Interviewer: What is the target?

Designer: It is an Ig-like domain-containing protein from the sponge Amphimedon queenslandica.

Interviewer: And the site? Here are the sequences.

Target: MQSKMLLQIFFLQLFQFIYSAEITVQPVSINTTLNSTVVFSCEATADELTFRVNNTPATNGAAMDKGFSVTTSGSGGTRSAELQAIAYEHNNNTEIRCRASTDDPPQIVFSDTAILMIQG

Starting minibinder, 66 residues: SRKELLKQKKEILKILKKIFAILRKMVKEADQNNASEKDQLKILSAAQGVFKMIQTTEIEIAILEQ

This is the structural model for those sequences.
């Protein structure tokens, strides 16, 4: 009984060690024209997935006032997120990252940085 | 004694689980609270540290109960 319990604990710990947050589709920099609307995409295996714009959550009211909007979806163990961005002049060179997280065990992964660029 | 050591480890485990619940909540809320990436990773490191202490304590209790 006790040996079986130790094996079960080891197996459960191994299973948790295998499951980890991972960004499977990175956001990609976009070069666009003034006042156009573009979409950045991110996909991950995680419990939660969202965007940050210039190191601020994209769901923050300040980000929404600047023309950013996040939608997220989940299917099975895969999360998908889209960041709609309006290329206002003040949004030139905005740094965009995804944040993927798990609860158990707790994990956080940040994506590579994608940049919104407005061609002159 | 073995009995007293087991009692002490079970009390430690209870405390660690309470601390972990607080840290897990802090990790979940950090982004919404506009914490920097650096601060989020610090909170995460603390949560992962306590998670590891819980696993270790559970193994020690299981060994003592053999």
């Amino acid at each position: 009984m006790q040996s079986k319990m130790l094996l079960q604990i080891f197996f459960l710990q191994l299973f948790q060690f295998i499951y980890s947050a991972e960004i499977t589709v990175q956001p990609v920099s976009i070069n666009t024209t003034l006042n156009s609307t573009v979409v950045f995409s991110c996909e991950a295996t995680a419990d939660e997935l969202t965007f940050r714009v210039n190191n601020t959550p994209a769901t923050n009211g300040a980000a929404m006032d600047k023309g950013f909007s996040v939608t997220t979806s989940g299917s099975g163990g895969t999360r998908s997120a889209e960041l709609q961005a309006i290329a206002y002049e003040h949004n030139n060179n905005t740094e965009i990252r995804c944040r993927a997280s798990t609860d158990d065990p707790p994990q956080i992964v940040f994506s590579d940085t994608a940049i919104l660029m407005i061609q002159g | 004694s073995r009995k007293e050591l087991l009692k002490q480890k079970k009390e430690i485990l209870k405390i660690l689980k309470k601390i972990f619940a607080i840290l897990r909540k802090m990790v979940k809320e950090a982004d919404q609270n506009n914490a920097s990436e650096k601060d989020q990773l610090k909170i995460l490191s603390a949560a992962q540290g306590v998670f590891k202490m819980i696993q270790t304590t559970e193994i020690e209790i299981a060994i003592l109960e053999q």

Designer: The binder's two helices face target strands bearing Arg52, Arg97, Arg99, Ile108 and Phe110, and a loop from Asp103 to Pro106. Its tail lies near the target's N-terminal helix. All the structures are models, so every effect on binding is a prediction. Each design is compared with the parent, the best so far. Edited residues are the binder's, and their contact partners are the target's.

Interviewer: What comes of serine 36 to aspartate, glutamine 55 to methionine and glutamate 65 to leucine together?

Designer: Ser36, in the loop between the helices, grazes Arg52. On helix 2, Gln55 brushes Gln13 and Gln16, and Glu65 has no steady partner. The design is predicted to destabilize the complex. The new side chains add almost no contact, and although the binder's Asn34 gains a hydrogen bond to Arg52, its Ala35 and Gln40 lose theirs to Arg52 and Arg99. That may be the cost, but no single edit can be blamed.

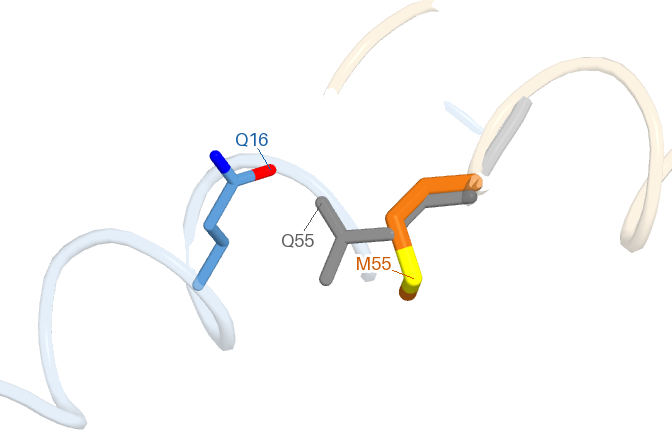
Glutamine 55 to methionine near target Gln16, with the old binder laid onto the new pose; in close-ups the old side chain is gray, the new one orange and target residues blue. Here and below, any dashes link polar atoms that lie close in one sampled model; the text goes by what most predictions agree on, which may be fewer bonds.

Interviewer: What about arginine 24 to leucine?

Designer: Arg24, on helix 1, forms a salt bridge with Asp104. Replacing it is predicted to stabilize the complex, and this design becomes the parent. Leu24 rests against Asp103, while the binder's Phe51 gains contact with Asp104. An exposed salt bridge often yields little once it pays to shed water, and a compact side chain may let this loop settle better.

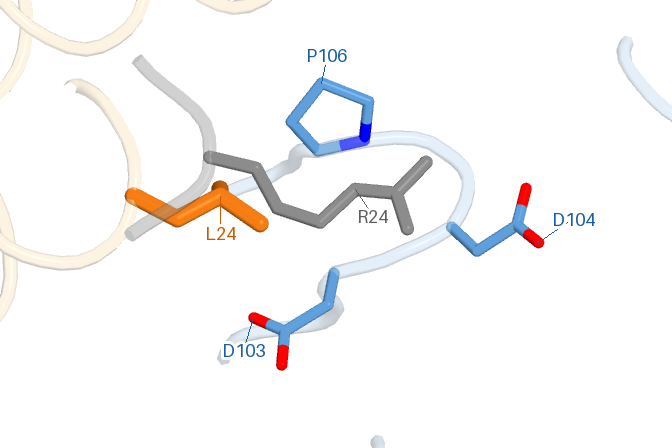
Arginine 24 to leucine, with target Asp103, Asp104 and Pro106.

Interviewer: And glutamate 37 to threonine?

Designer: Glu37, early in helix 2, pairs with Arg97 and lies against Phe110. The edit is predicted to destabilize the complex. Threonine keeps the Phe110 contact but has no charge to offer Arg97, and the backbone hydrogen bond from the binder's Ala35 to Arg52 goes too. This salt bridge seems to matter.

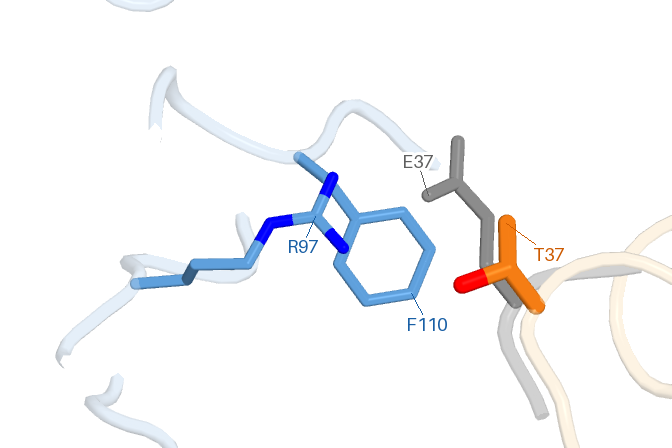
Glutamate 37 to threonine, with target Arg97 and Phe110.

Interviewer: How does phenylalanine 51 to tryptophan fare?

Designer: Phe51, midway along helix 2, covers Asp104, Pro105 and Pro106. Tryptophan is predicted to stabilize the complex and is carried forward. It stays on both prolines, reaches Gln16 and hydrogen bonds to Asp104. Prolines stack well on aromatic faces, and the indole adds a donor that phenylalanine lacks, which probably explains the gain.

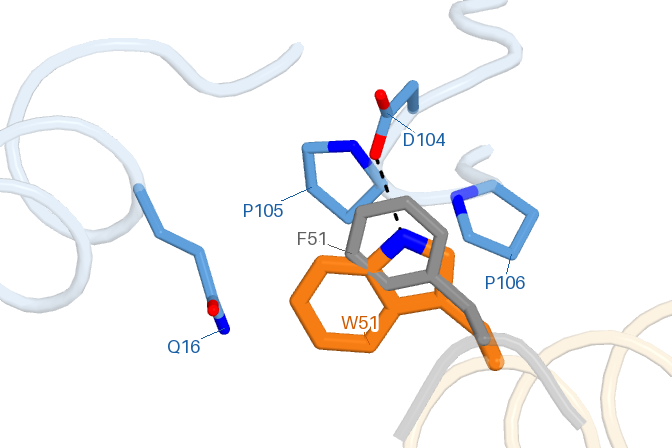
Phenylalanine 51 to tryptophan, with target Gln16, Asp104, Pro105 and Pro106.

Interviewer: Does lysine 17 to glutamine change anything?

Designer: Lys17, on helix 1, has no lasting contact with the target. Predicted stability is essentially unchanged, so the parent stays. Gln17 finds no partner either, as expected away from the interface.

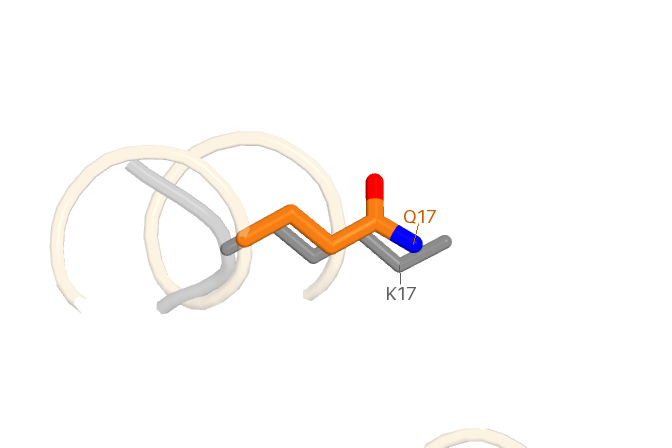
Lysine 17 to glutamine, with no target residue close enough to draw.

Interviewer: Now take alanine 35 to valine, leucine 44 to lysine and tryptophan 51 to lysine.

Designer: Ala35 bonds to Arg52 through its backbone. Leu44, on helix 2, sits on Pro106, Gln107 and Ile108, and Trp51 meets Gln16, Asp104 and both prolines. Together the edits are predicted to destabilize the complex severely. No reliable binding pose emerges. Two charges replacing nonpolar packing are a plausible cause, though the valine may contribute.

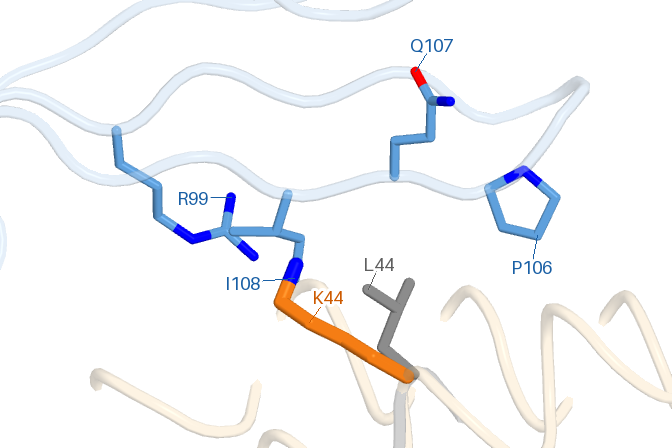
Leucine 44 to lysine, laid onto the parent's pose, with target Arg99, Pro106, Gln107 and Ile108.

Interviewer: What happens with leucine 24 to phenylalanine?

Designer: Leu24 leans on Asp103. This swap is predicted to destabilize the complex greatly. Phe24 touches both Asp103 and Pro106, but the binder's Ala47 loses its contact with that proline. The rigid ring may crowd the loop where leucine fits.

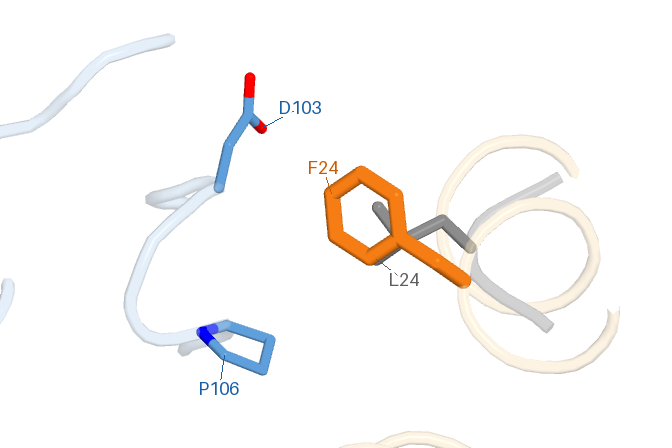
Leucine 24 to phenylalanine, with target Asp103 and Pro106.

Interviewer: Consider leucine 44 to tryptophan, tryptophan 51 to tyrosine and isoleucine 59 to tryptophan.

Designer: Leu44 covers Pro106 through Ile108, Trp51 holds the proline loop and Gln16, and Ile59, later in helix 2, touches Ile9. The combination is predicted to destabilize the complex sharply. Yet Trp44 extends to Ser101 and Thr102, Tyr51 hydrogen bonds to Gln16 and Asp104, and Trp59 adds Leu6. The contacts don't explain the result, and overpacking is only a guess.

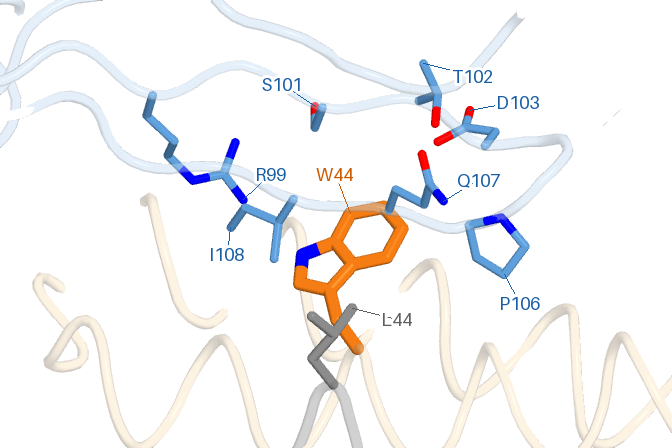
Leucine 44 to tryptophan, with target Arg99, Ser101 to Asp103 and Pro106 to Ile108.

Interviewer: And glutamine 40 to isoleucine?

Designer: Gln40, on helix 2, hydrogen bonds to Arg99. A large destabilization of the complex is predicted. Isoleucine only skims Arg52 and Ile108, and the binder's Ala35 loses its bond to Arg52. A nonpolar side chain presumably leaves Arg99 short of an acceptor.

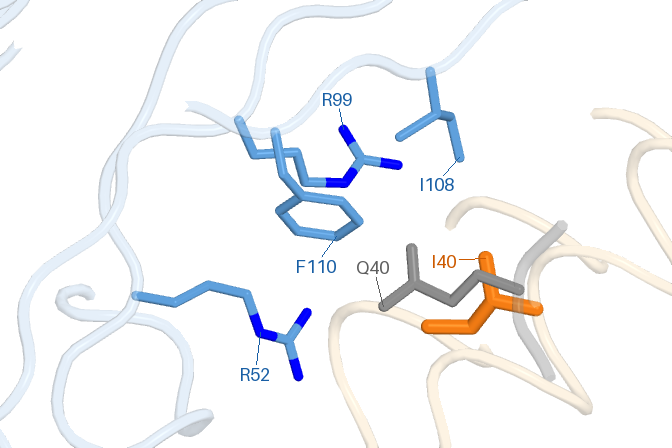
Glutamine 40 to isoleucine, with target Arg52, Arg99, Ile108 and Phe110.

Interviewer: How about glutamine 32 to phenylalanine?

Designer: Gln32, at the end of helix 1, makes only glancing contact with Pro57 and Asn60. Even so, the edit is predicted to destabilize the complex heavily. Phe32 merely brushes Asn60, while the binder's Ala35 and Gln40 lose their hydrogen bonds and its Glu37 leaves Phe110. The ring may shift the nearby turn out of position.

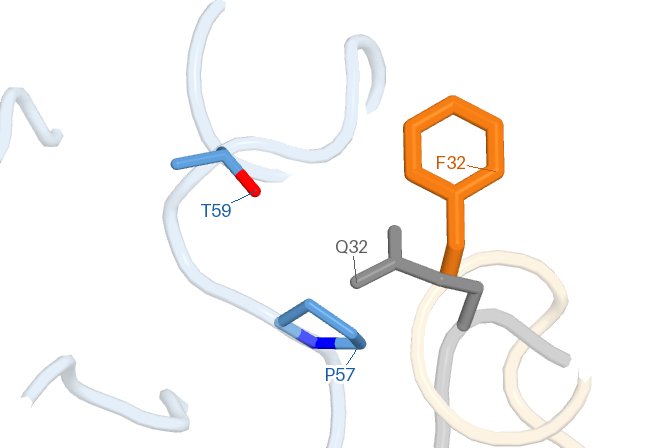
Glutamine 32 to phenylalanine, with target Pro57 and Thr59.

Interviewer: What does alanine 62 to glutamate do?

Designer: Ala62, late in helix 2, touches Met5. The complex is predicted to be about as stable as before, and the parent is retained. Glu62 has no steady partner, and the tail trades some contacts with the target's N-terminal helix for others, suggesting a loose association.

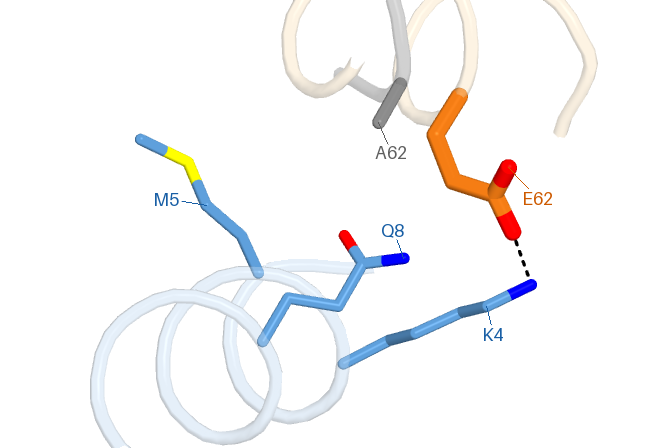
Alanine 62 to glutamate, with target Lys4, Met5 and Gln8.

Interviewer: And alanine 47 to leucine?

Designer: Ala47, on helix 2, rests on Pro106. The edit is predicted to leave stability much the same and is not kept. Leucine touches the same proline and nothing more, so its extra bulk apparently fits without helping.

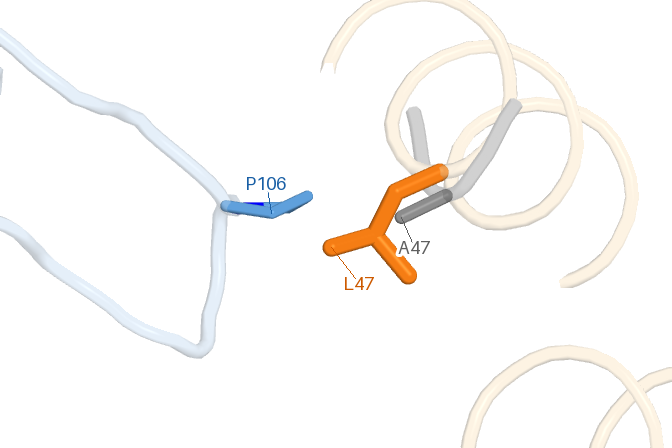
Alanine 47 to leucine, with target Pro106.

Interviewer: What of glutamate 37 to tryptophan?

Designer: Glu37 has its salt bridge to Arg97 and its contact with Phe110. Tryptophan is predicted to destabilize the complex. It lies on Ile108 and Phe110, but as with threonine, the salt bridge and the binder's Ala35 bond to Arg52 disappear. More nonpolar contact does not seem to compensate.

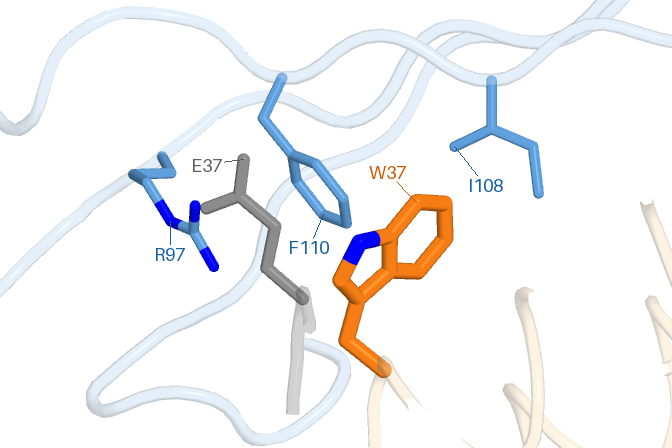
Glutamate 37 to tryptophan, with target Arg97, Ile108 and Phe110.

Interviewer: Take lysine 18 to glycine, aspartate 31 to histidine and glutamate 58 to lysine.

Designer: Lys18 on helix 1 and Glu58 on helix 2 have no steady partners. Asp31, late in helix 1, forms salt bridges with Arg52 and Arg99, plus a backbone bond to Arg52. The trio is predicted to stabilize the complex, and all three pass into the new parent. His31 keeps the backbone bond, adds another hydrogen bond to Arg52 and nestles against both arginines and Pro57. Gly18 and Lys58 remain out of contact. Histidine's flat ring suits arginine, making it the likeliest contributor, but its effect is not isolated.

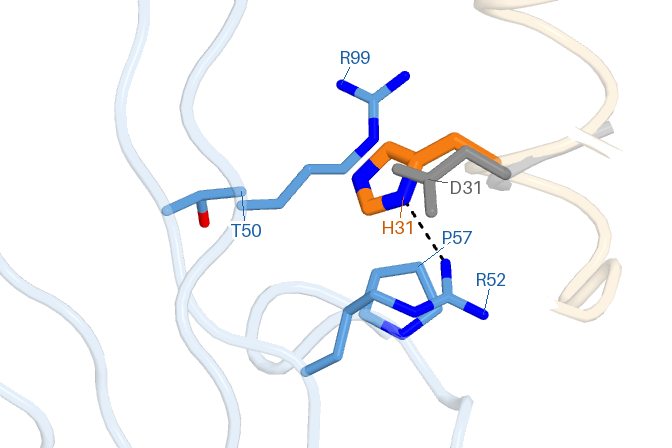
Aspartate 31 to histidine, with target Thr50, Arg52, Pro57 and Arg99.

Interviewer: How does alanine 35 to leucine turn out?

Designer: Ala35, in the connecting loop, meets Arg52 through its backbone. Leucine is predicted to destabilize the complex markedly. That bond survives, but the new side chain gains no contact, and the binder's His31 loses its backbone bond to Arg52. The bulk may distort the turn.

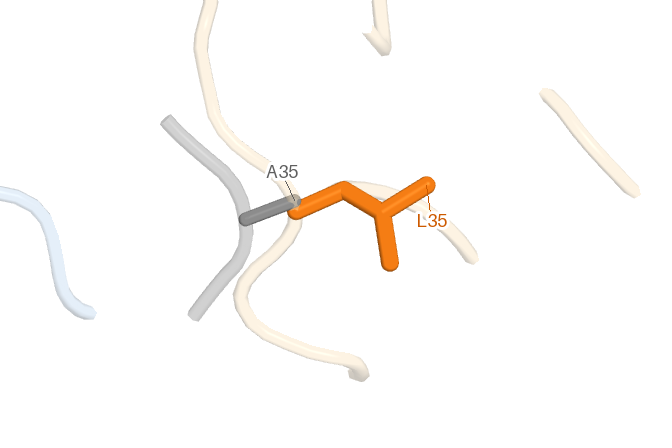
Alanine 35 to leucine, with no target residue close enough to draw.

Interviewer: What about glutamate 37 to asparagine, glutamine 40 to threonine and glutamine 66 to asparagine?

Designer: Glu37 engages Arg97 and Phe110, Gln40 bonds to Arg99, and the terminal Gln66 grazes Met5. These edits are predicted to destabilize the complex drastically, leaving no trustworthy pose. The shorter side chains at 37 and 40 probably fail to hold the arginines, although the effects cannot be separated.

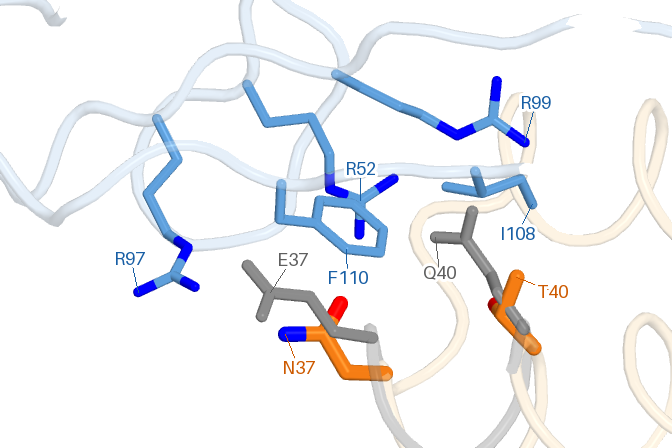
Glutamate 37 to asparagine and glutamine 40 to threonine, laid onto the parent's pose, with target Arg52, Arg97, Arg99, Ile108 and Phe110.

Interviewer: And histidine 31 to glutamate, leucine 44 to methionine and tryptophan 51 to tyrosine?

Designer: His31 contacts Arg52, Pro57 and Arg99, Leu44 lies on Pro106 through Ile108, and Trp51 bonds to Asp104 over the prolines. The prediction is that this set destabilizes the complex. Glu31 forms salt bridges with both arginines but loses the backbone bond to Arg52. Met44 and Tyr51 keep similar contacts, while the binder's Ala47 slips off Pro106. Fit may count for more than charge at 31, but any of the edits could be responsible.

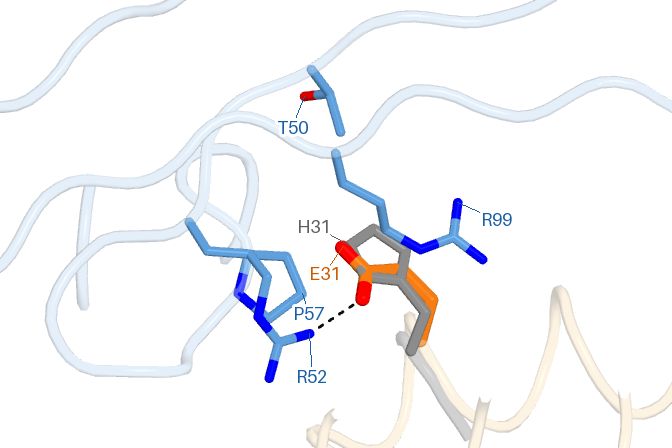
Histidine 31 to glutamate, with target Thr50, Arg52, Pro57 and Arg99.

Interviewer: What follows from asparagine 34 to serine, glutamate 37 to glutamine and glutamine 40 to lysine?

Designer: Asn34, in the loop, touches Thr56, while Glu37 holds Arg97 and Phe110, and Gln40 holds Arg99. The design is predicted to destabilize the complex profoundly. Its placement is too uncertain to read contacts from. Removing a negative charge and adding a positive one beside the arginines likely causes repulsion, though the serine's share is unknown.

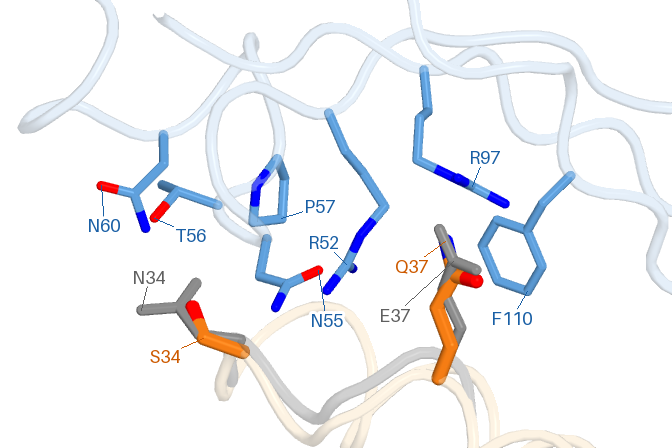
Glutamate 37 to glutamine and asparagine 34 to serine, laid onto the parent's pose, with target residues including Arg52, Thr56, Arg97 and Phe110.

Interviewer: Which design is best overall?

Designer: It combines arginine 24 to leucine, phenylalanine 51 to tryptophan, lysine 18 to glycine, aspartate 31 to histidine and glutamate 58 to lysine. It is predicted to stabilize the complex greatly relative to the start, with a confidently modeled interface.

Its sequence is: SRKELLKQKKEILKILKGIFAILLKMVKEAHQNNASEKDQLKILSAAQGVWKMIQTTKIEIAILEQ

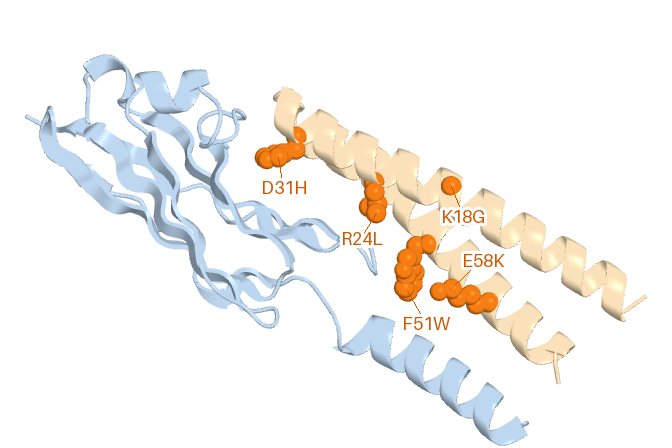
The whole final complex, with the target pale blue, the binder pale orange and side chains that differ from the start as orange spheres.

Interviewer: So what does this target want from a binder?

Designer: The predictions favor holding two patches. At the target's arginines, they favor glutamate at binder position 37 for Arg97, glutamine at 40 for Arg99, and probably histidine at 31 for Arg52, with a small alanine at 35 in the turn. Around the target's proline loop, they favor tryptophan at 51, stacking on the prolines and bonding to Asp104, and a medium aliphatic side chain at 24. The binder's Phe20, Leu41, Leu44 and Gln48 complete the contact from Pro106 to Phe110, though none is varied alone.

Positions 17, 47 and 62 tolerate the edits tried, without predicted gain. The predictions argue against aromatic bulk at 24 or 32, a larger residue at 35, loss of the arginine partners at 37 and 40 and, less certainly, lysine at 40, 44 or 51.